# A nanobody against an Oceanobacillus LXG domain-containing protein

A glutamate sits midway along a helical stretch of the target, with hydrophobic side chains on one flank and polar ones on the other. The target is an LXG domain-containing protein from Oceanobacillus, possibly just one domain of it.

Target sequence: MLKEHYLIEDYSTVLDTVENLFNSTMKAVNMAENAEFSTKNDVLAEMNHSLETLMSLNRKKIDREVDEQAWTYVGSKTYV

Starting nanobody: EVQLVESGGGVVQPGRSLRLSCAASGFTFSDYGMHWVRQAPGKGLEWIGNIKKSGSINYNPSLKSLVTISRDDSTNTLYLQMNSLRAEDTAIYYCARFGLSDEDDGTIKFYWGKGTLVTVSS

Computed backbone of the complex, before any changes:
């Protein structure tokens, strides 16, 4: 589920990046079907960049949750 | 309800050009990436390419020199221009919407049109 792993504000970037992964996968299928591998390294770089982007966006959500937990703790200590 | 209706198919002679249209309704067309896919008789699906909501276009490398994808967000219409048609281009051509499911289940999916038949025959 996207909401479990990404911030809502990042959904547009997540979807764009997943579509890039789809496109890269279709290029890889084309390489296999035609036995034409001259673009192999370019396609691998595209996939790697897409996965790194997703990892970074997931990390951003984790960091946001850590910050929110810290803020909630500070708030409860100051609540009378 | 998502509706995608392809048109412009028919019988054409080899070497001719043809433009297909995909009329979209039931969603905000400009918010979604759109894809063209075809299926030749007795074969699997072959991806033709996509155009992102940004206007960025990606093609199947085997078809890149033969096709052009475009979109008109003001008329909710996706286009596929095909040139120098060959008998092997005979297929049902589908458009598809890529993105979040309308079912609010947090999934990513394609929504498919009904297809339009292109027959390339002398």

Numbering is sequential along each chain and follows no antibody scheme. The glutamate is target E19, initially hydrogen-bonded to binder H35 and N50. All structures and outcomes here come from computational prediction of the interface, and none is measured. Each mutant is compared with the parent, the best design up to that point.

## L100->M

L100->M in CDR3 leaves the ranking about the same, so the parent stays. Leucine rests against target L15, whereas methionine reaches target L2. One hydrophobic contact appears to substitute for another.

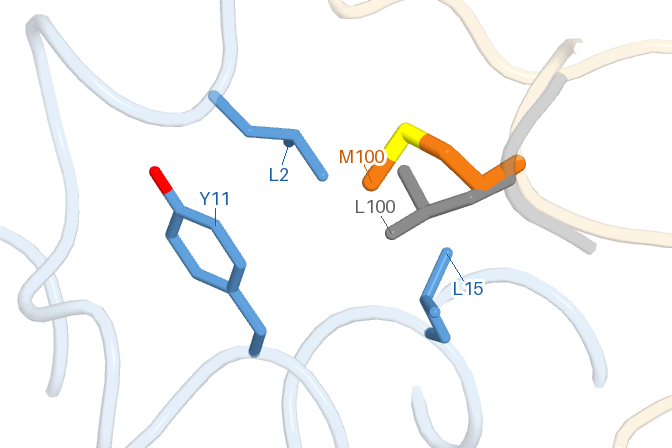
L100->M beside target L2, Y11 and L15, with the old side chain gray, the new one orange and target residues blue. These views use one predicted model apiece and draw its polar contacts as dashes; only those that persist from model to model count as bonds in the text.

## L100->E

L100->E ranks better and becomes the parent. Like leucine, glutamate lies against target L15, presumably through its methylene groups. Elsewhere, binder N50 settles against target E19 and N23, and binder N58 gains a hydrogen bond to target K27, so the benefit may be indirect.

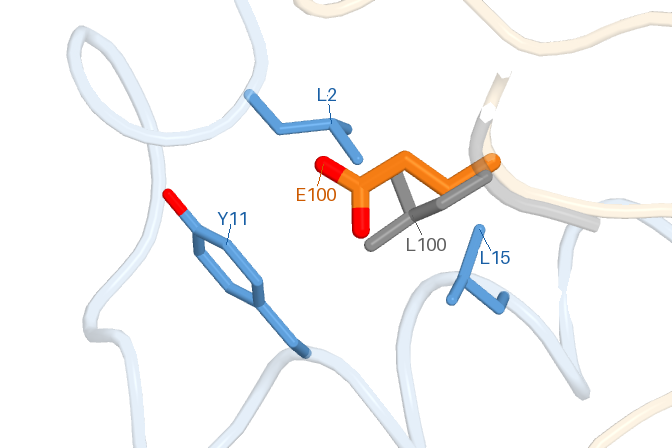
L100->E with target L2, Y11 and L15.

## H35->R

H35->R in CDR1 is strongly disfavored by the calculation. Histidine hydrogen-bonds to target E19 and fits against E19 and F22, but the mutant cannot be placed reliably on the target. Arginine complements glutamate in charge, yet is probably too long for this space.

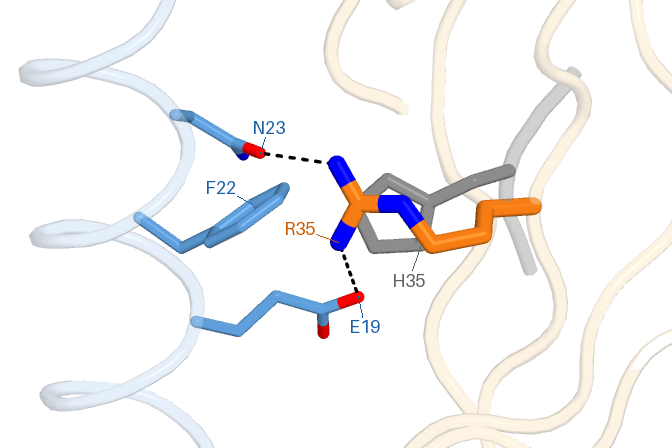
H35->R with target E19, F22 and N23.

## G33->Q

With G33->Q in CDR1, predicted binding is much weaker. Glycine only grazes target E19, and the mutant yields no trustworthy model of the complex. A side chain here may crowd the approach to the helix.

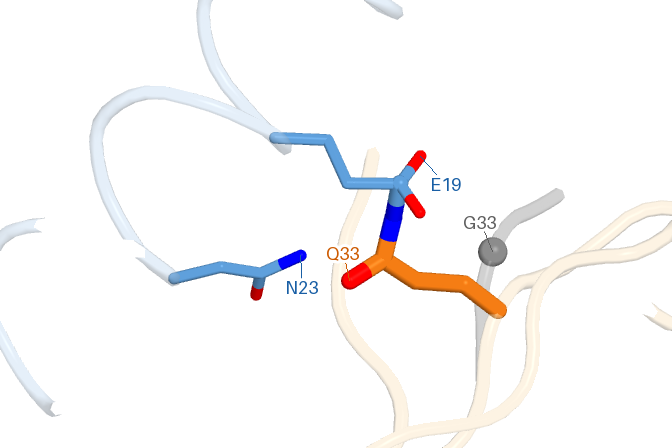
G33->Q with target E19 and N23.

## K52->R

K52->R in CDR2 ranks lower. Arginine keeps the hydrogen bond to target N20 but loses lysine's packing and salt bridge with D16. Binder N50 also loses its packing, and binder N58 its bond to target K27. Since the charge is unchanged, shape is the likely cause.

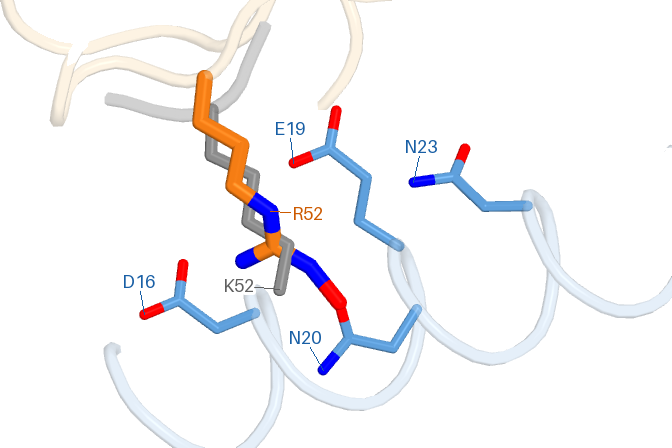
K52->R with target D16, E19, N20 and N23.

## N58->D

With N58->D in CDR2, the modelled interface improves greatly, and this mutant becomes the parent. Asparagine touches target N23 and hydrogen-bonds to K27. Aspartate packs against both, hydrogen-bonds to N23 and forms a salt bridge with K27. The two side chains are nearly the same size, which points to charge pairing as the gain. Binder E100 also picks up contact with target Y11.

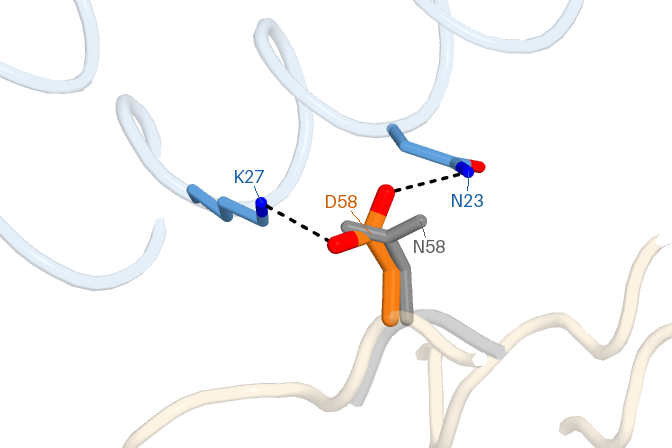
N58->D with target N23 and K27.

## K109->I

K109->I in CDR3 makes little difference to the ranking and is not kept. Neither side chain holds a steady contact with the target. Binder E100 loses its contact with target Y11, and binder G106 its backbone hydrogen bond to target L2, at no evident cost.

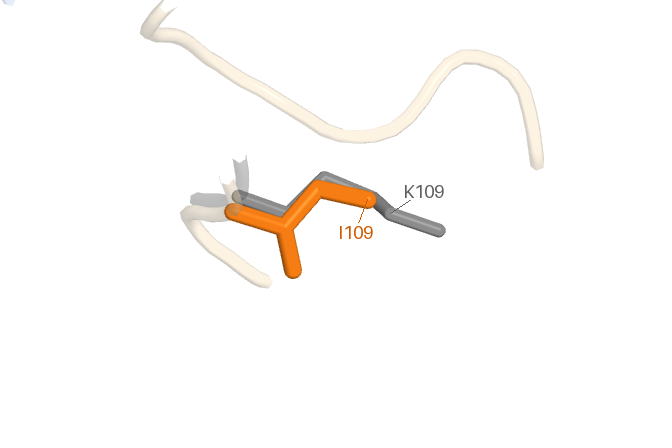
K109->I, with no target residue near enough to draw.

## N50->R

N50->R in CDR2 ranks far worse. The compact asparagine packs against and hydrogen-bonds to target E19 and N23. With arginine, no dependable binding arrangement emerges, plausibly because the long side chain cannot fit against the helix.

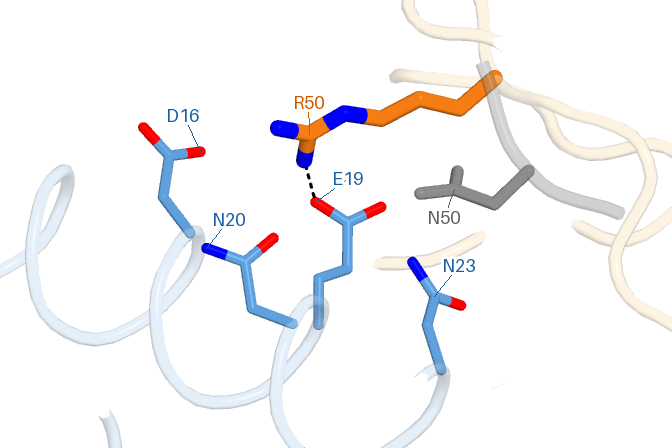
N50->R with target D16, E19, N20 and N23.

## E100->I and K109->I

Together, E100->I and K109->I are favored by the calculation, and both pass into the new parent. Position 100 moves from target Y11 and L15 to L2 and Y11, a suitable setting for a branched hydrophobic residue. Position 109 still has no steady contact, and its substitution alone is neutral, so I100 probably supplies the gain.

The wider interface shifts too. Binder Y32 and F98 meet target L15, and binder K53 exchanges a hydrogen bond to target S12 for a salt bridge with D16. Binder N50 loses its hydrogen bond to target E19, and binder P61 its contact with target K27.

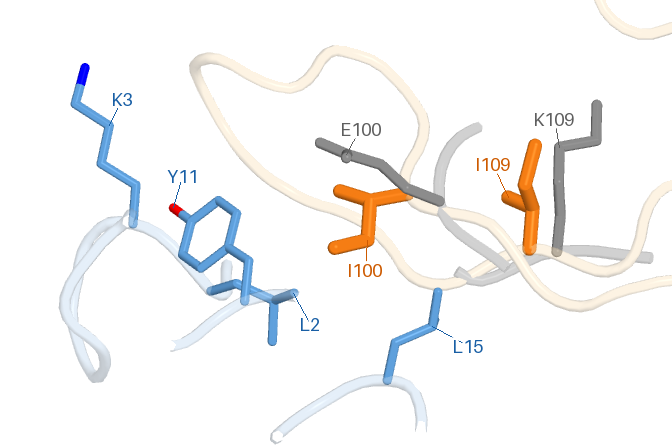
E100->I and K109->I with target L2, K3, Y11 and L15.

## G99->W and I100->W

Combining G99->W and I100->W in CDR3 weakens predicted binding. W99, like glycine, only brushes target L15. W100 keeps target L2 and Y11, adds V14 and L15, and hydrogen-bonds to the Y11 backbone. However, binder G106 loses its backbone bond to target L2. The added bulk may displace the loop, though neither substitution can be blamed separately.

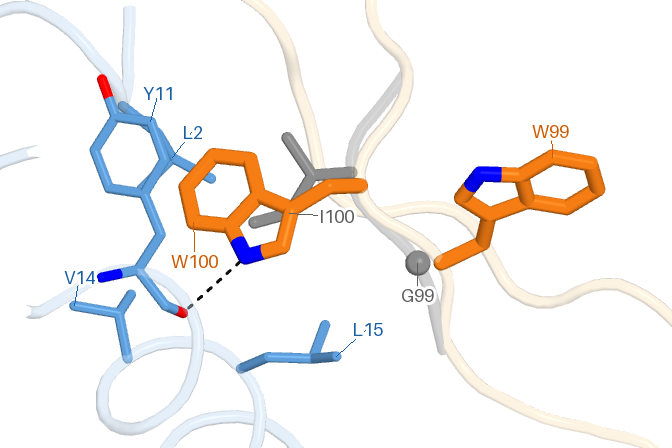
G99->W and I100->W with target L2, Y11, V14 and L15.

## N50->F

With N50->F, the modelled interface deteriorates sharply. Phenylalanine still lies against target E19 and N23 but cannot make asparagine's hydrogen bond to N23. Binder H35 loses its packing against E19, and binder K52 its bond to target N20. Taken with the arginine mutant, this suggests a need for a small polar residue.

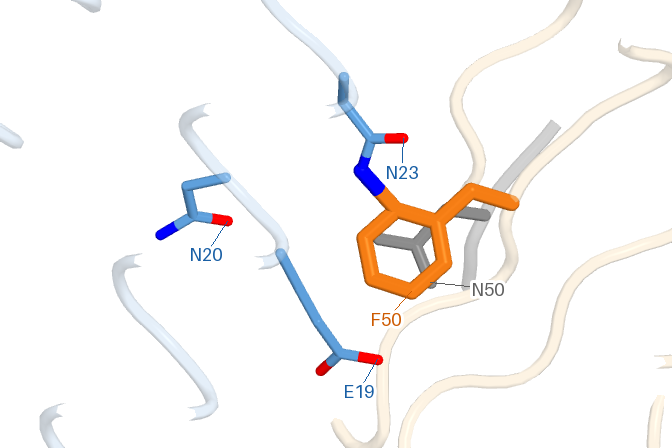
N50->F with target E19, N20 and N23.

## D104->Y

D104->Y in CDR3 ranks level with the parent, which is retained. Aspartate scarcely reaches target K3, while tyrosine makes a backbone hydrogen bond to target Y11. That extra bond brings no clear advantage.

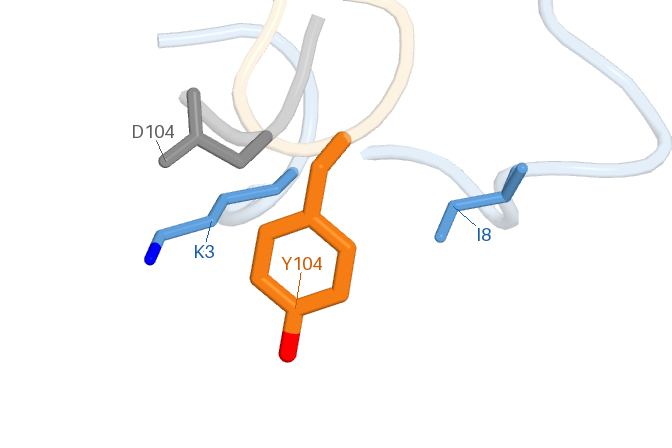
D104->Y with target K3 and I8.

## I108->Y

I108->Y in CDR3 is disfavored by the calculation. Tyrosine keeps isoleucine's contacts with target L2 and V18 and adds L15. Binder N50, K53 and P61 regain earlier contacts, but binder Y32, K52 and F98 lose theirs with target L15, N20 and F22, respectively. The larger ring may gain its contact at its neighbors' expense.

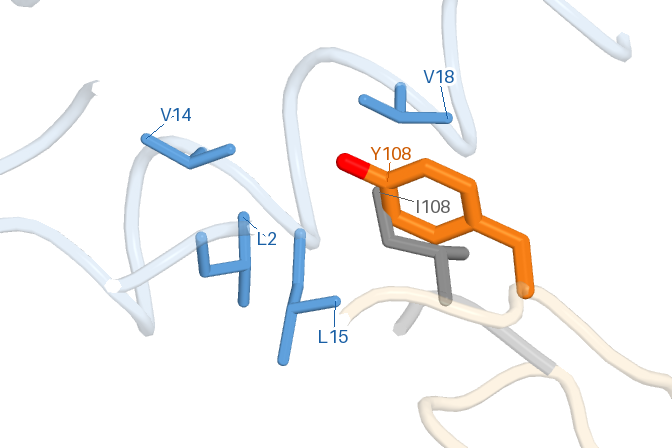
I108->Y with target L2, V14, L15 and V18.

## G33->H

G33->H ranks worse. Histidine presses against target D16 and E19, where glycine hardly makes contact, while binder H35 and N50 both lose their packing against E19. As with glutamine, crowding around this glutamate is a reasonable explanation.

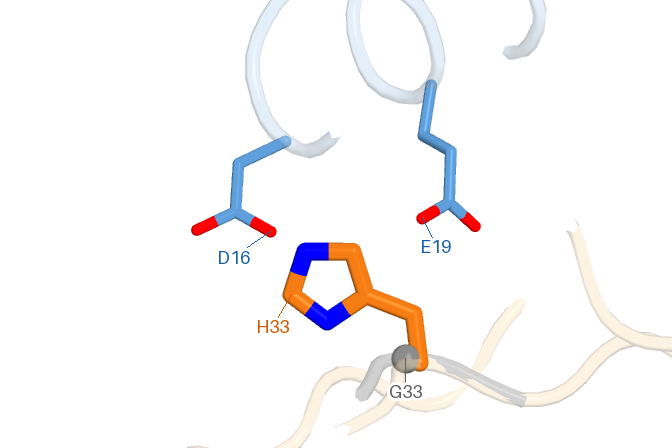
G33->H with target D16 and E19.

## H35->V

Predicted binding is far weaker with H35->V. Valine retains contact with target F22 but gives up the hydrogen bond and packing with E19, against which binder N50 also stops packing. New contacts from binder W47 to target K27 and binder F98 to target V18 do not compensate. Alongside arginine, valine suggests that E19 needs a polar partner of a particular length here.

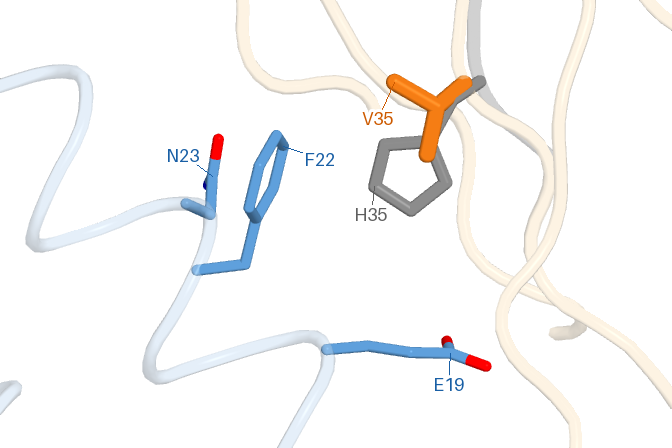
H35->V with target E19, F22 and N23.

## D105->Q

D105->Q in CDR3 leaves predicted binding essentially unchanged and is not carried forward. Both residues touch target M1 and form backbone-to-backbone hydrogen bonds with L2 and K3, and glutamine adds packing against K3. Main-chain pairing probably explains why the side chain can change.

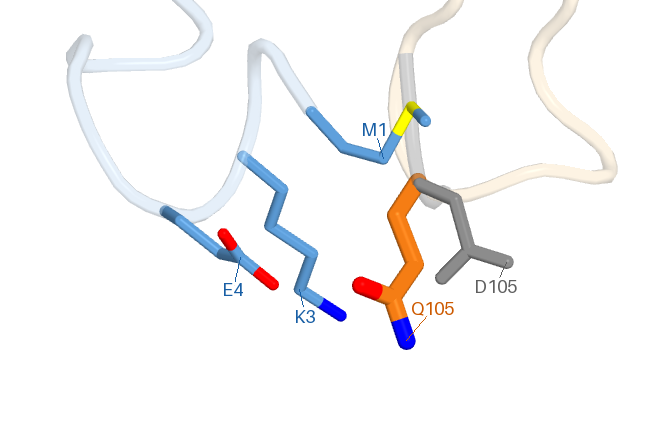
D105->Q with target M1, K3 and E4.

## G99->K

The calculation is indifferent to G99->K, so glycine stays. Either residue only skims target L15, and lysine presumably points away from the interface. Unlike binder G33, this glycine can give way to a long side chain without apparent cost.

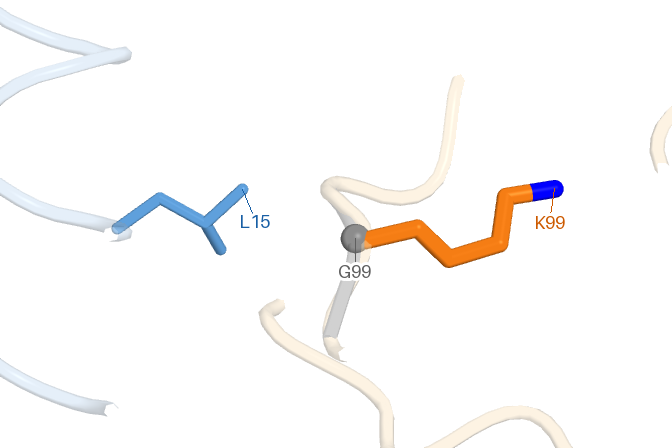
G99->K with target L15.

## D58->N

D58->N ranks far lower. Asparagine still touches target N23 but loses the hydrogen bond to it, along with the packing and salt bridge at K27. Among other shifts, binder K53 loses its salt bridge with target D16, and binder K52 gains bridges with target D16 and E19 without making up the deficit. This reversal supports the value of a negative charge at position 58 in a second background.

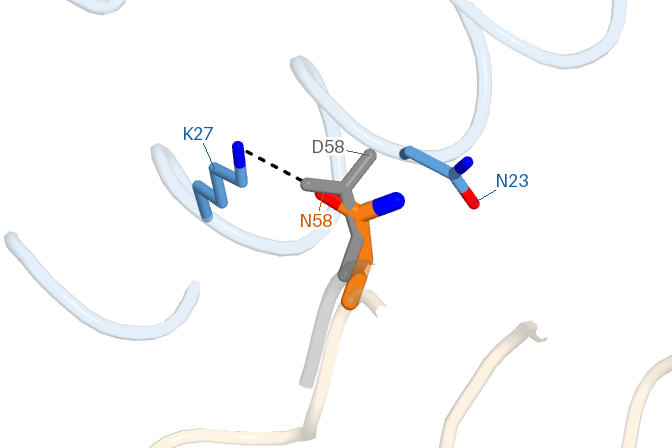
D58->N with target N23 and K27.

## What the predictions favor

The best design carries N58->D, L100->I and K109->I. It ranks far better than the start, and its interface is predicted with confidence.

Final nanobody: EVQLVESGGGVVQPGRSLRLSCAASGFTFSDYGMHWVRQAPGKGLEWIGNIKKSGSIDYNPSLKSLVTISRDDSTNTLYLQMNSLRAEDTAIYYCARFGISDEDDGTIIFYWGKGTLVTVSS

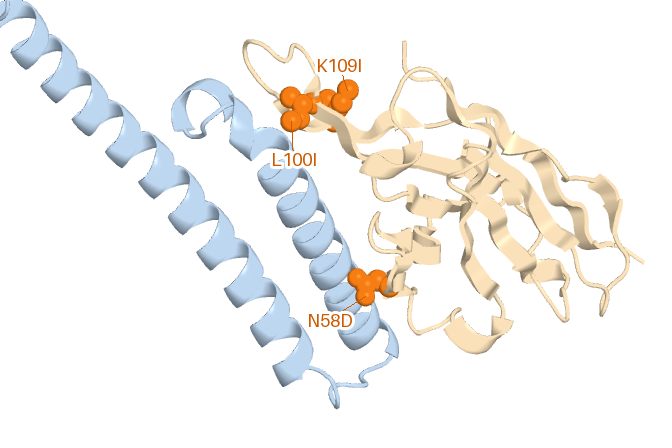
The final complex, with the target pale blue, the binder pale orange and side chains that differ from the start as orange spheres.

Along the polar flank of the helix, the predictions favor well-placed complementary charges. The clearest is binder aspartate 58 opposite target K27. Lysine is preferred to arginine at binder position 52, beside target N20, and binder K53 pairs with target D16. The framework also contributes, although no mutant tests it: binder W47 covers target F22, N23 and M26, while binder N60, P61 and S62 gather around target N30.

On the hydrophobic flank, the predictions favor isoleucine at binder positions 100 and 108, against target L2, Y11 and V18, with binder Y32 and F98 covering target L15. The backbone of binder residues 105 and 106 pairs with the target's N-terminus. Binder positions 99, 104, 105 and 109 tolerate the single substitutions tried, whereas tyrosine at 108 and paired tryptophans at 99 and 100 are disfavored despite their added contacts.

Around target E19, the predictions favor a close fit from the binder: glycine at 33, a hydrogen-bonding histidine at 35 and a small polar asparagine at 50. They argue against removing the polar partner at 35, and against adding bulk at any of the three, even when it brings a complementary charge.